The starting design is a 69-residue helical minibinder that lays its second and third helices against the target, a HEPN domain-containing protein from Eubacteriales. All structures here are computed, and every effect on binding is a prediction drawn from them, not a measurement.

Target sequence: MQKEINYYTFADNDYEFLKINMKEGRVFNAMTSIAQNVCEGFLKHLIDCYCTDIDCTAALKTHSLKRMIRFLNDNLTDFEIDKTKVILADGYYFSARCPGDESFFANEEDVKICWEAVEETKKAVDGYLEKHGGRNFL

Starting binder sequence: HESPEERFERIYREMLAEFKRRGMSEDDFELMEVFRQQFQERLEKNRNDPEEQRRLLRLFRNLLRILLD

Modelled complex:
């Protein structure tokens, strides 16, 4: 029996990875980059499912959580998210991907901020899915 | 040379000037102000940790660059 493959189910798979590592008190650079990517996947699921009658190509190609949230706020009624909490995770996009002048190692506060962004994003997306008859895979 | 607080204010001032040149929305301006306040508090909390202050300045700059996009 194969799990359905979409933005939500891929994000949710990595969400479980983050949840286990947070529960065990782990601090890894990968947790910040995965957290940003998990937020991205949950938001893109809503874009992919509920914005099909408009051009969403740019929104599906971006890695900017700010742009995805802006797109969702502009195009979905009653979508609610604490965007300042979530957009903080965008700050870790560069630091976790490639070594460079703006790179650094993540610490405890970094992974906590990123985890809180994931929790807020999942809560907002799951809440929208529940209100609008979408599929909840948890 | 430049203190971490002076560098923070310079980064903000330079990014604010760039946002104004690009005609930033009120929404983007509000985000920038919220993040300025958050990072100012984090820098003050960590005033005795130079390594953490360097980290926070890099993170702040990265975040503001993403807001420009």
């Amino acid at each position: 029996m194969q799990k359905e493959i979409n933005y939500y189910t891929f994000a949710d798979n990595d969400y479980e990875f983050l949840k286990i590592n947070m529960k065990e008190g782990r601090v890894f650079n990968a947790m910040t980059s995965i957290a940003q990517n998990v937020c991205e996947g949950f938001l893109k699921h809503l874009i992919d499912c509920y914005c099909t009658d408009i051009d969403c190509t740019a929104a599906l190609k971006t890695h900017s959580l700010k742009r995805m949230i802006r797109f969702l706020n502009d195009n979905l009624t009653d979508f609610e998210i604490d965007k300042t909490k979530v957009i903080l995770a965008d700050g870790y996009y560069f630091s976790a991907r490639c070594p460079g002048d703006e790179s650094f190692f993540a610490n405890e506060e970094d992974v906590k901020i990123c985890w809180e962004a994931v929790e807020e994003t999942k809560k907002a997306v799951d809440g929208y899915l529940e209100k609008h008859g979408g599929r909840n895979f948890l | 040379h430049e203190s971490p607080e002076e560098r923070f204010e310079r980064i903000y001032r330079e990014m604010l000037a760039e946002f104004k040149r690009r005609g930033m929305s009120e929404d983007d301006f509000e985000l920038m102000e919220v993040f300025r306040q958050q990072f100012q508090e984090r820098l003050e909390k960590n005033r005795n940790d130079p390594e953490e202050q360097r980290r926070l300045l890099r993170l702040f700059r990265n975040l503001l660059r993403i807001l420009l996009d």

The middle of the interface is largely hydrophobic. Binder residues Leu31, Val34, Phe35 and Leu63 cover a helical patch formed by the target's Thr84, Ile87 and Leu88, while the binder's Leu59 and Ile66 continue along the target's Asp90, Gly91, Tyr92 and Phe94. Charged residues flank this core. On one side, binder Asp27 and Asp28 pair with target Lys83 and Lys66. On the other, binder Arg42, Arg55 and Arg61 pair with target Glu109, Asp110 and Glu102, respectively.

The S25F mutant is a keeper, predicted to bind the target better. Binder Ser25, in the loop just before helix 2, only grazes target Arg70, whereas the phenylalanine rests against it. Binder Asp27 also gains a salt bridge to Arg70, and binder Asp28 settles against target Lys66. An aromatic ring is a good partner for the flat, charged end of an arginine, which plausibly firms up this edge of the interface. This mutant becomes the current lead.

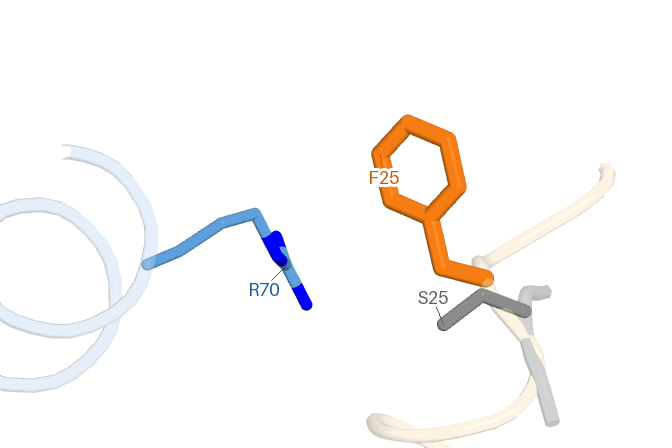
The S25F swap beside target Arg70, with the old side chain in gray, the new one in orange and the target in blue. Throughout, dashed lines are the polar contacts of just the one model drawn; the description keeps to bonds found in a majority of the models.

For this binder, N62T is predicted to be binding-neutral. Asn62, on binder helix 3, has only glancing contact with target Gly91, Ser95, Glu102 and Phe104, and threonine skims the same surface apart from Phe104. Binder Arg42 picks up a salt bridge to target Asp110, while helix 3 gives up some packing against target Ile87, Phe94 and Phe104. These changes may offset each other, and the swap is not kept.

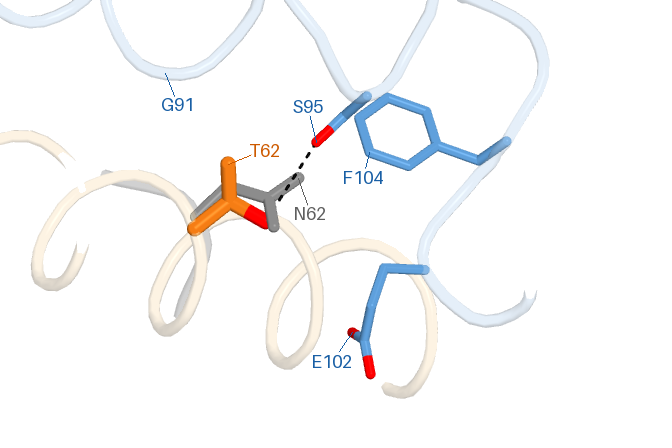
The N62T swap with target Gly91, Ser95, Glu102 and Phe104.

With D69T, the binder likely ranks alongside the current lead. The binder's C-terminal residue hydrogen-bonds to target Arg67 through its backbone, whether it is aspartate or threonine. Such a bond needs no particular side chain, which probably explains the indifference. Binder Leu63 loses contact with target Ile87 at no evident cost, and Asp69 stays.

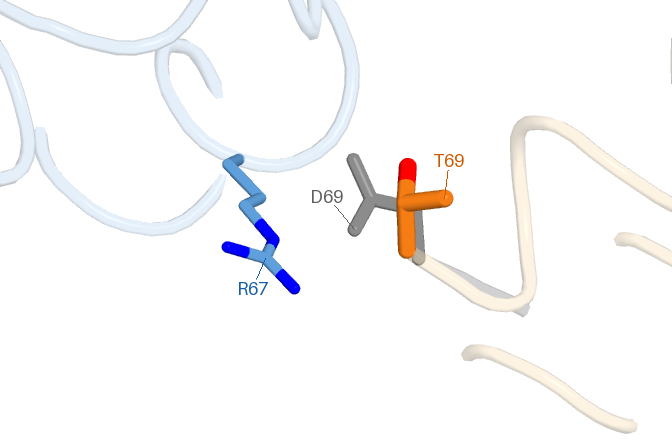
The D69T swap next to target Arg67.

The D27G mutant is dropped, as it is expected to bind worse. In the current lead, Asp27 near the start of helix 2 forms salt bridges with target Arg70 and Lys83, while glycine makes no lasting contact with the target. Losing the negative charge opposite this basic patch is the likely cause, and glycine's poor fit in helices may add to it.

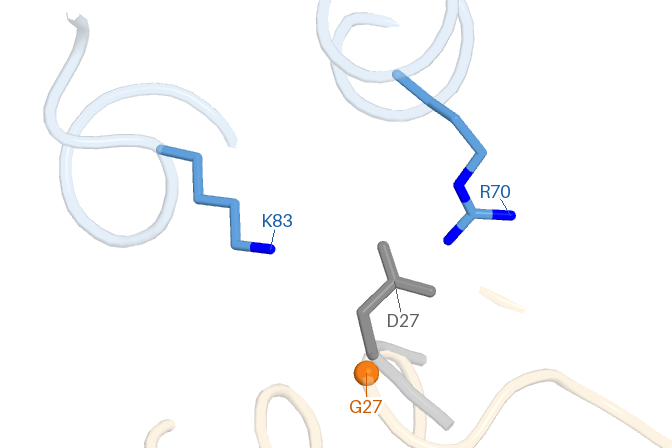
The D27G swap with target Arg70 and Lys83.

R55F helps this binder's predicted binding. Arg55, on binder helix 3, lies against target Phe104 and Asn107 and forms a salt bridge with target Asp110. The phenylalanine takes up different neighbors, nestling among target Tyr92, Ser95 and Arg97. Polar contacts rearrange around it: binder Arg42 now reaches target Asp110 and hydrogen-bonds to target Tyr92, and binder Glu52 pairs with target Arg97. The ring's fit and these new bonds appear to outweigh some packing lost at binder Asp28 and Leu31. The current lead is now S25F/R55F.

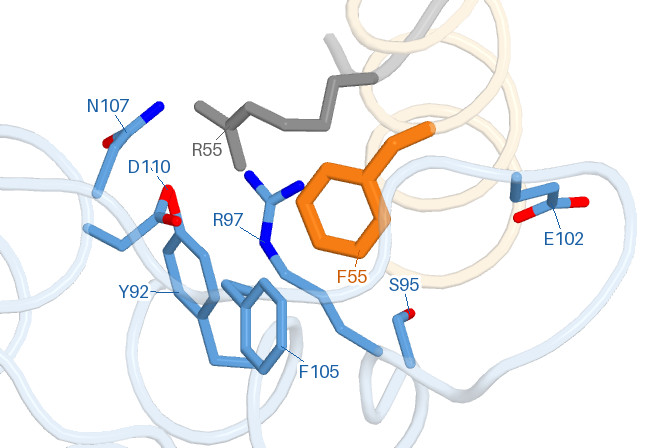
The R55F swap among target residues including Tyr92, Ser95, Arg97, Asn107 and Asp110.

With F39L, the binder likely ranks below the current lead. Phe39 on binder helix 2 just brushes target Leu88, and the shorter leucine holds no stable contact at all. The binder shifts on the target, and its Arg42 and Glu52 lose their links to target Tyr92, Asp110 and Arg97, with Glu52 ending up near the like-charged target Glu109. The ring may therefore help set the binder's position despite its light contact. Phe39 stays.

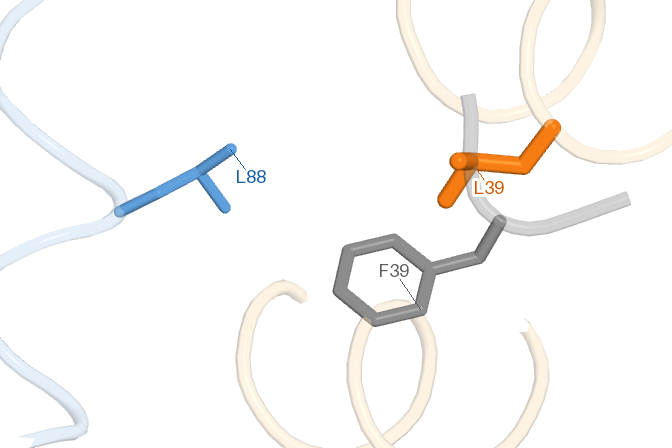
The F39L swap next to target Leu88.

The F35M mutant is one to drop, with far worse predicted binding. Phe35 on binder helix 2 spans target Thr84, Ile87 and Leu88 in the middle of the hydrophobic patch. With methionine, the binder cannot be placed reliably on the target, so there are no new contacts to interpret. A reasonable inference is that a slim, flexible chain cannot replace the broad, rigid ring.

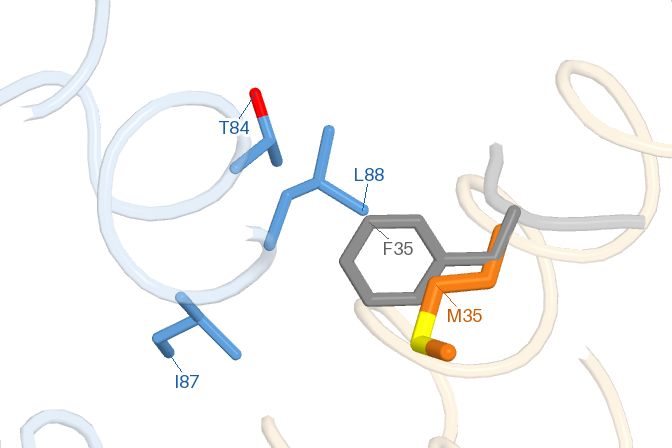
The F35M swap with target Thr84, Ile87 and Leu88.

For this binder, D27S is predicted to hinder binding severely. Binder Asp27 holds a salt bridge to target Lys83 in the current lead, and the short, neutral serine scarcely reaches that lysine. Since glycine also does poorly here, the missing charge is the likely common cause. The contacts do not explain why this penalty is larger, though the two swaps are made in different leads. Asp27 is retained.

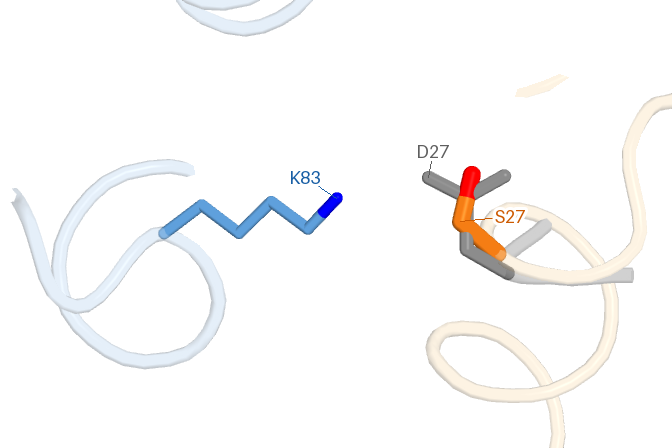
The D27S swap beside target Lys83.

With L59F, the binder is expected to fall below the current lead. Leucine and phenylalanine at this helix 3 position both lie against target Gly91 and Tyr92, so the extra bulk finds no new partner. Binder Phe55 gains contact with target Phe104, but binder Arg42 and Glu52 lose their bonds to target Tyr92, Asp110 and Arg97. The larger ring may nudge its neighbors out of their favorable arrangement, and the swap is discarded.

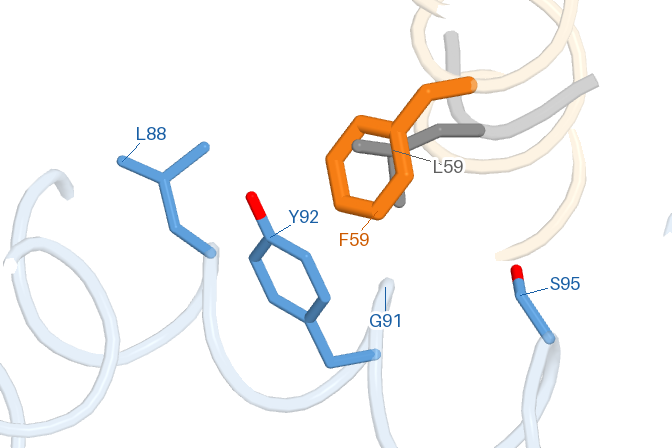
The L59F swap with target Leu88, Gly91, Tyr92 and Ser95.

The D69E mutant brings no predicted gain or loss. In this lead the binder's terminal aspartate only skims target Lys66 and Arg67, and glutamate does the same despite its longer reach. Together with the threonine result, this suggests that the terminal side chain contributes little. The current lead is unchanged.

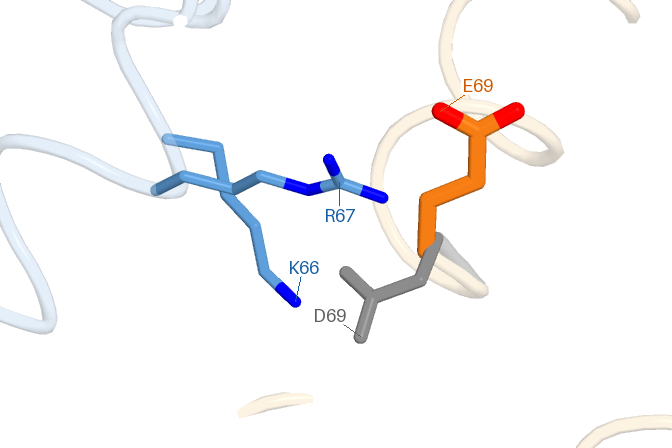
The D69E swap near target Lys66 and Arg67.

V34Q strongly hinders this binder's modeled binding. Val34 on binder helix 2 sits snugly against target Thr84, whereas glutamine hardly meets it. The binder shifts, gaining some packing on target Ile87 and Asn107 but losing the bonds from its Arg42 and Glu52 to target Tyr92, Asp110 and Arg97. Binder Glu52 also comes close to target Glu109. A compact, nonpolar side chain probably suits the threonine's methyl group better than a long, polar one, and Val34 stays.

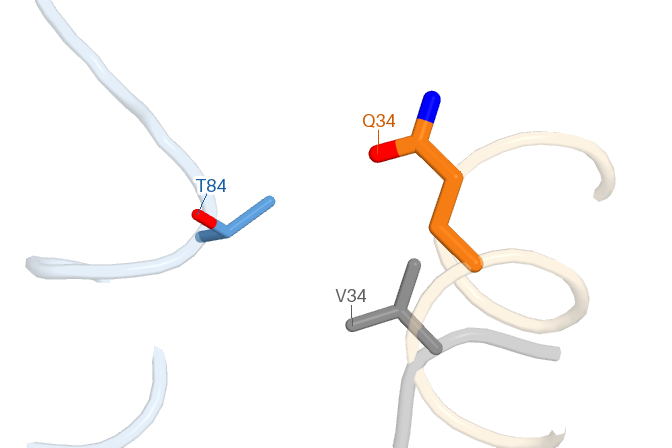
The V34Q swap next to target Thr84.

With F55M, the binder likely ranks far below the current lead. Methionine leaves the site that binder Phe55 occupies among target Tyr92, Ser95 and Arg97, and leans on target Phe104 instead. Binder Arg42 loses its hydrogen bond to target Tyr92, and binder Glu52 its salt bridge to target Arg97. Renewed packing by binder Leu31 does not compensate. Hydrophobicity alone seems insufficient at a site that favors a flat ring, so Phe55 is kept.

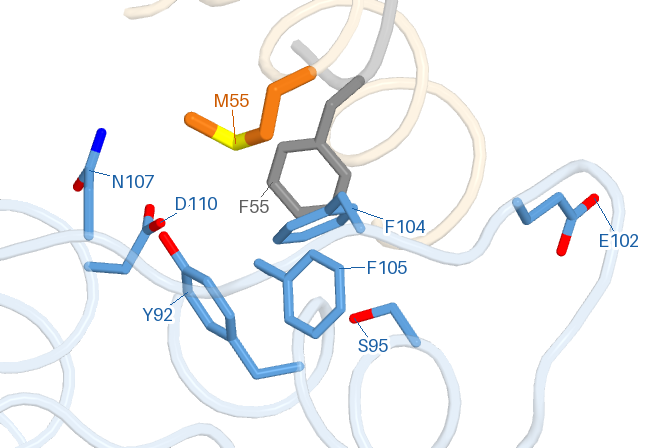
The F55M swap among target residues including Tyr92, Ser95 and Phe104.

The R42M mutant is a keeper, computed to bind better. Arg42 on binder helix 2 hydrogen-bonds to target Tyr92 and forms salt bridges with target Glu109 and Asp110. Methionine trades all of this for a light touch on target Ile113. The gains appear on binder helix 3, where Glu51 makes a backbone-to-backbone hydrogen bond with target Ser103, and binder Arg54 lies along target Asp101 and forms a salt bridge with it. Exposed salt bridges often give little net benefit, and releasing those of Arg42 may let helix 3 engage the target loop more closely. The current lead becomes S25F/R42M/R55F.

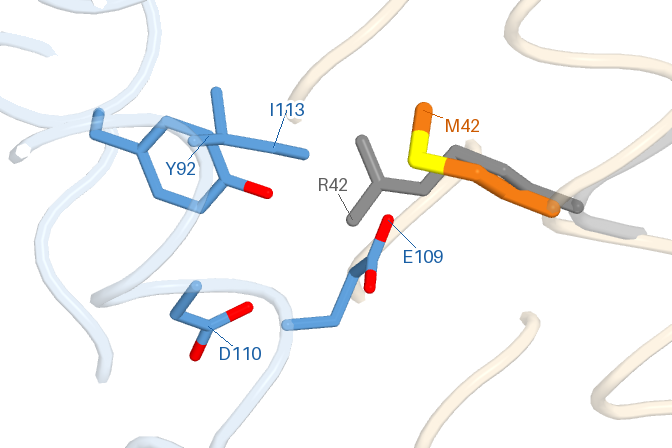
The R42M swap with target Tyr92, Glu109, Asp110 and Ile113.

For this binder, L63I is expected to hinder binding. Leu63 on binder helix 3 covers target Ile87 and Leu88, while isoleucine contacts target Leu88 and Gly91. The binder's C-terminal end gains contacts with target Lys66, but its Glu51, Phe55 and Arg58 lose contacts with target loop residues Ser103, Glu102 and Ala96, respectively. Isoleucine branches closer to the backbone, which may alter how the helix lies. Leu63 stays.

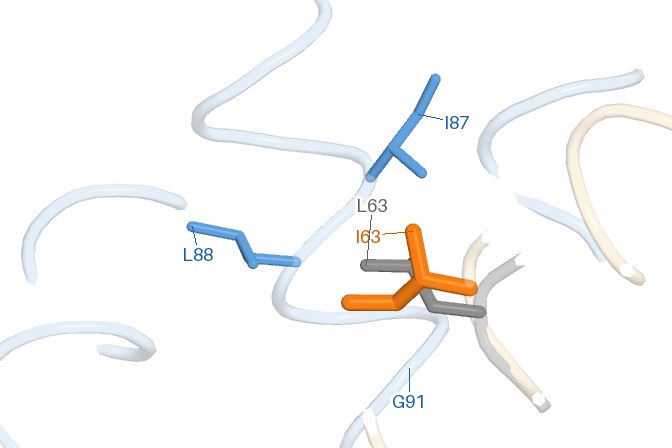
The L63I swap with target Ile87, Leu88 and Gly91.

With N62T made in the current lead, the binder likely ranks far lower. Binder Asn62 now hydrogen-bonds to target Ser95. Threonine keeps that bond and adds packing against target Phe94 and Ser95, but toward the start of the helix, binder Glu51 loses its hold on target Ser103, and binder Arg54 its hydrogen bond to the backbone of target Asp101. The same swap is neutral in the earlier lead, so its cost here probably comes from disturbing loop contacts that have formed since. It is not kept.

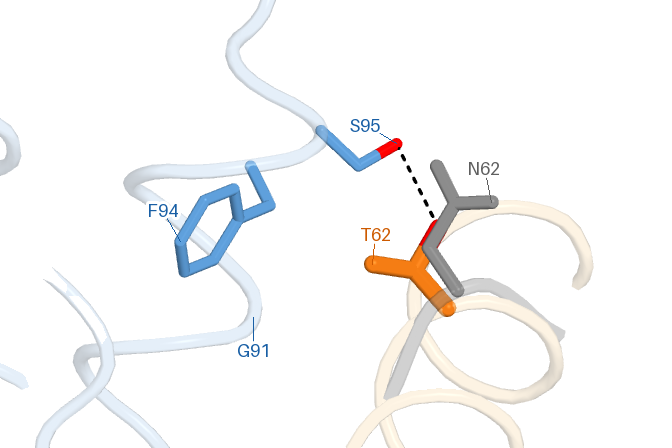
The N62T swap with target Gly91, Phe94 and Ser95.

The F25W mutant is dropped for weaker predicted binding. In the current lead, Phe25 in the binder's loop only brushes target Arg70, and tryptophan does no more. The larger ring gains nothing visible, and the contacts do not explain the loss.

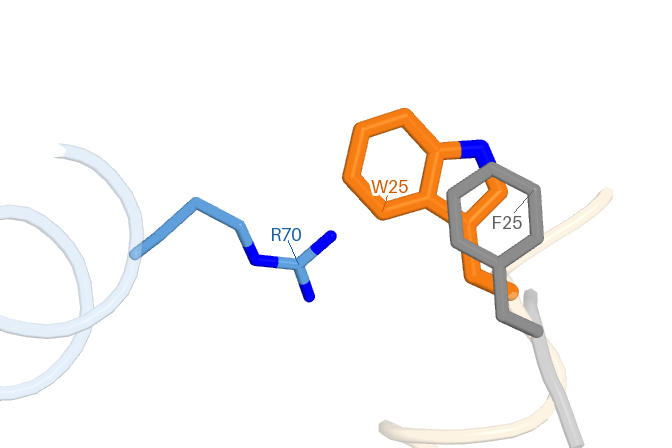
The F25W swap beside target Arg70.

F35L is predicted to hinder this binder greatly. Leucine keeps the contacts that binder Phe35 makes with target Ile87 and Leu88, but no longer reaches target Thr84. Binder Glu51 and Arg54 lose their hydrogen bonds to the target loop's backbone, and Glu51 comes near the like-charged target Glu102. Added contacts at binder Asp27 and Leu31 do not make up for this. As with methionine, the result suggests that the patch needs the full breadth of the ring, and Phe35 stays.

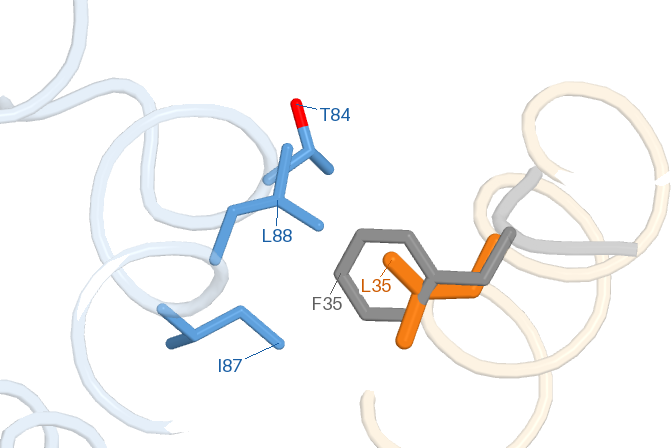
The F35L swap with target Thr84, Ile87 and Leu88.

With R58L, the binder likely falls far below the current lead. Arg58 on binder helix 3 runs along target Ser95 and Glu102, hydrogen-bonds to the backbone of target Ala96 and forms a salt bridge with Glu102. Leucine touches target Glu102 and Phe104 but can make neither polar bond, and binder Glu51 also loses its contacts with target Glu102 and Ser103. The arginine's reach and charge appear to hold this acidic loop against the helix, and the swap is dropped.

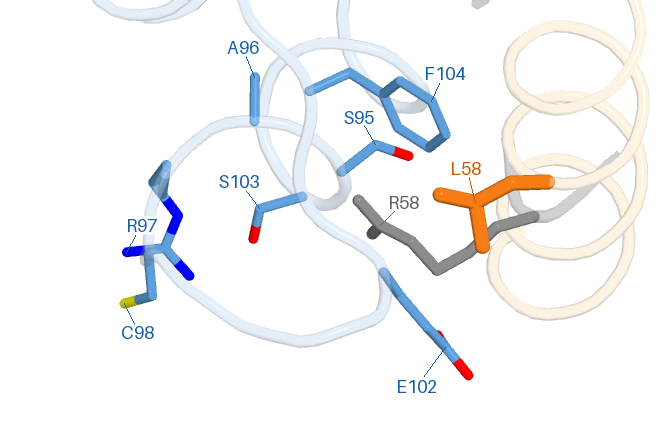
The R58L swap among target residues including Ser95, Ala96, Glu102 and Phe104.

The F55I mutant is one to drop, predicted to bind far worse. Binder Phe55 lies against target Tyr92, Arg97 and Glu102 in this lead, while isoleucine contacts target Phe104 instead. Binder Glu51 again parts from target Glu102 and Ser103, although binder Asp27 and Leu31 gain contacts. Arginine, methionine and isoleucine at position 55 all end up against Phe104 and all fare worse than phenylalanine, which suggests that reaching Tyr92 and Arg97 takes an aromatic ring.

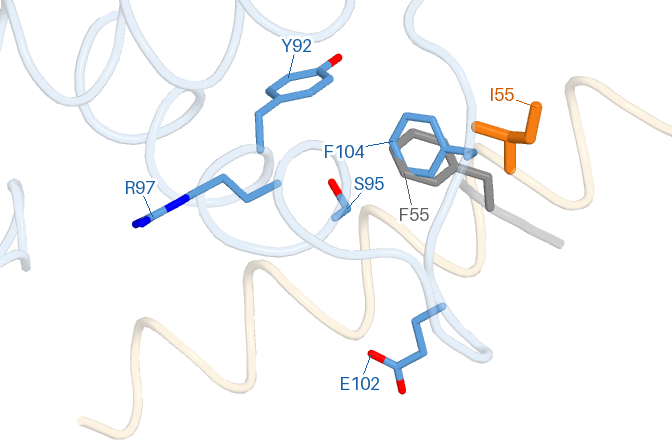
The F55I swap with target Tyr92, Ser95, Arg97, Glu102 and Phe104.

The best design overall is S25F/R42M/R55F. It is predicted to bind far better than the starting design, and its interface is modeled with confidence.

Final binder sequence: HESPEERFERIYREMLAEFKRRGMFEDDFELMEVFRQQFQEMLEKNRNDPEEQRFLLRLFRNLLRILLD

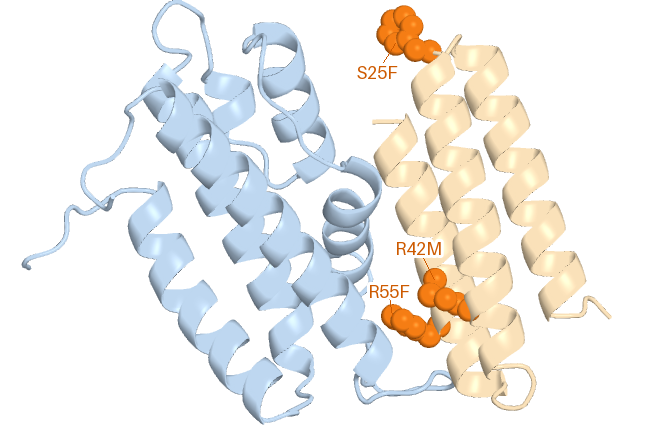
The whole final complex, with the target in pale blue, the binder in pale orange and the side chains that differ from the start as orange spheres.

The predictions favor a binder that covers the target's helical patch from Thr84 to Tyr92 with closely fitted nonpolar side chains: phenylalanine at binder positions 35 and 39, a compact valine at 34, and leucine at 59 and 63. Shape appears to matter as much as hydrophobicity. Replacing either ring with an aliphatic chain, adding bulk at 59, moving the branch at 63 and putting a long polar residue at 34 are all disfavored.

At the target loop from Ser95 to Ser103, the predictions favor phenylalanine at binder position 55, set against target Tyr92 and Arg97, with arginine at 58 and asparagine at 62. Binder Glu51 and Arg54 bond to the loop's backbone, and swaps that disturb those bonds fare poorly even when they add contacts elsewhere. Methionine is preferred to a salt-bridging arginine at binder position 42, apparently because it allows this closer fit. Aliphatic side chains at 55 and 58 are best avoided.

At the target's basic edge, the predictions favor an acid at binder position 27 to meet target Lys83, and phenylalanine over serine or tryptophan at binder position 25, near target Arg70. The binder's terminal position 69 is tolerant, accepting aspartate, glutamate or threonine with little predicted effect.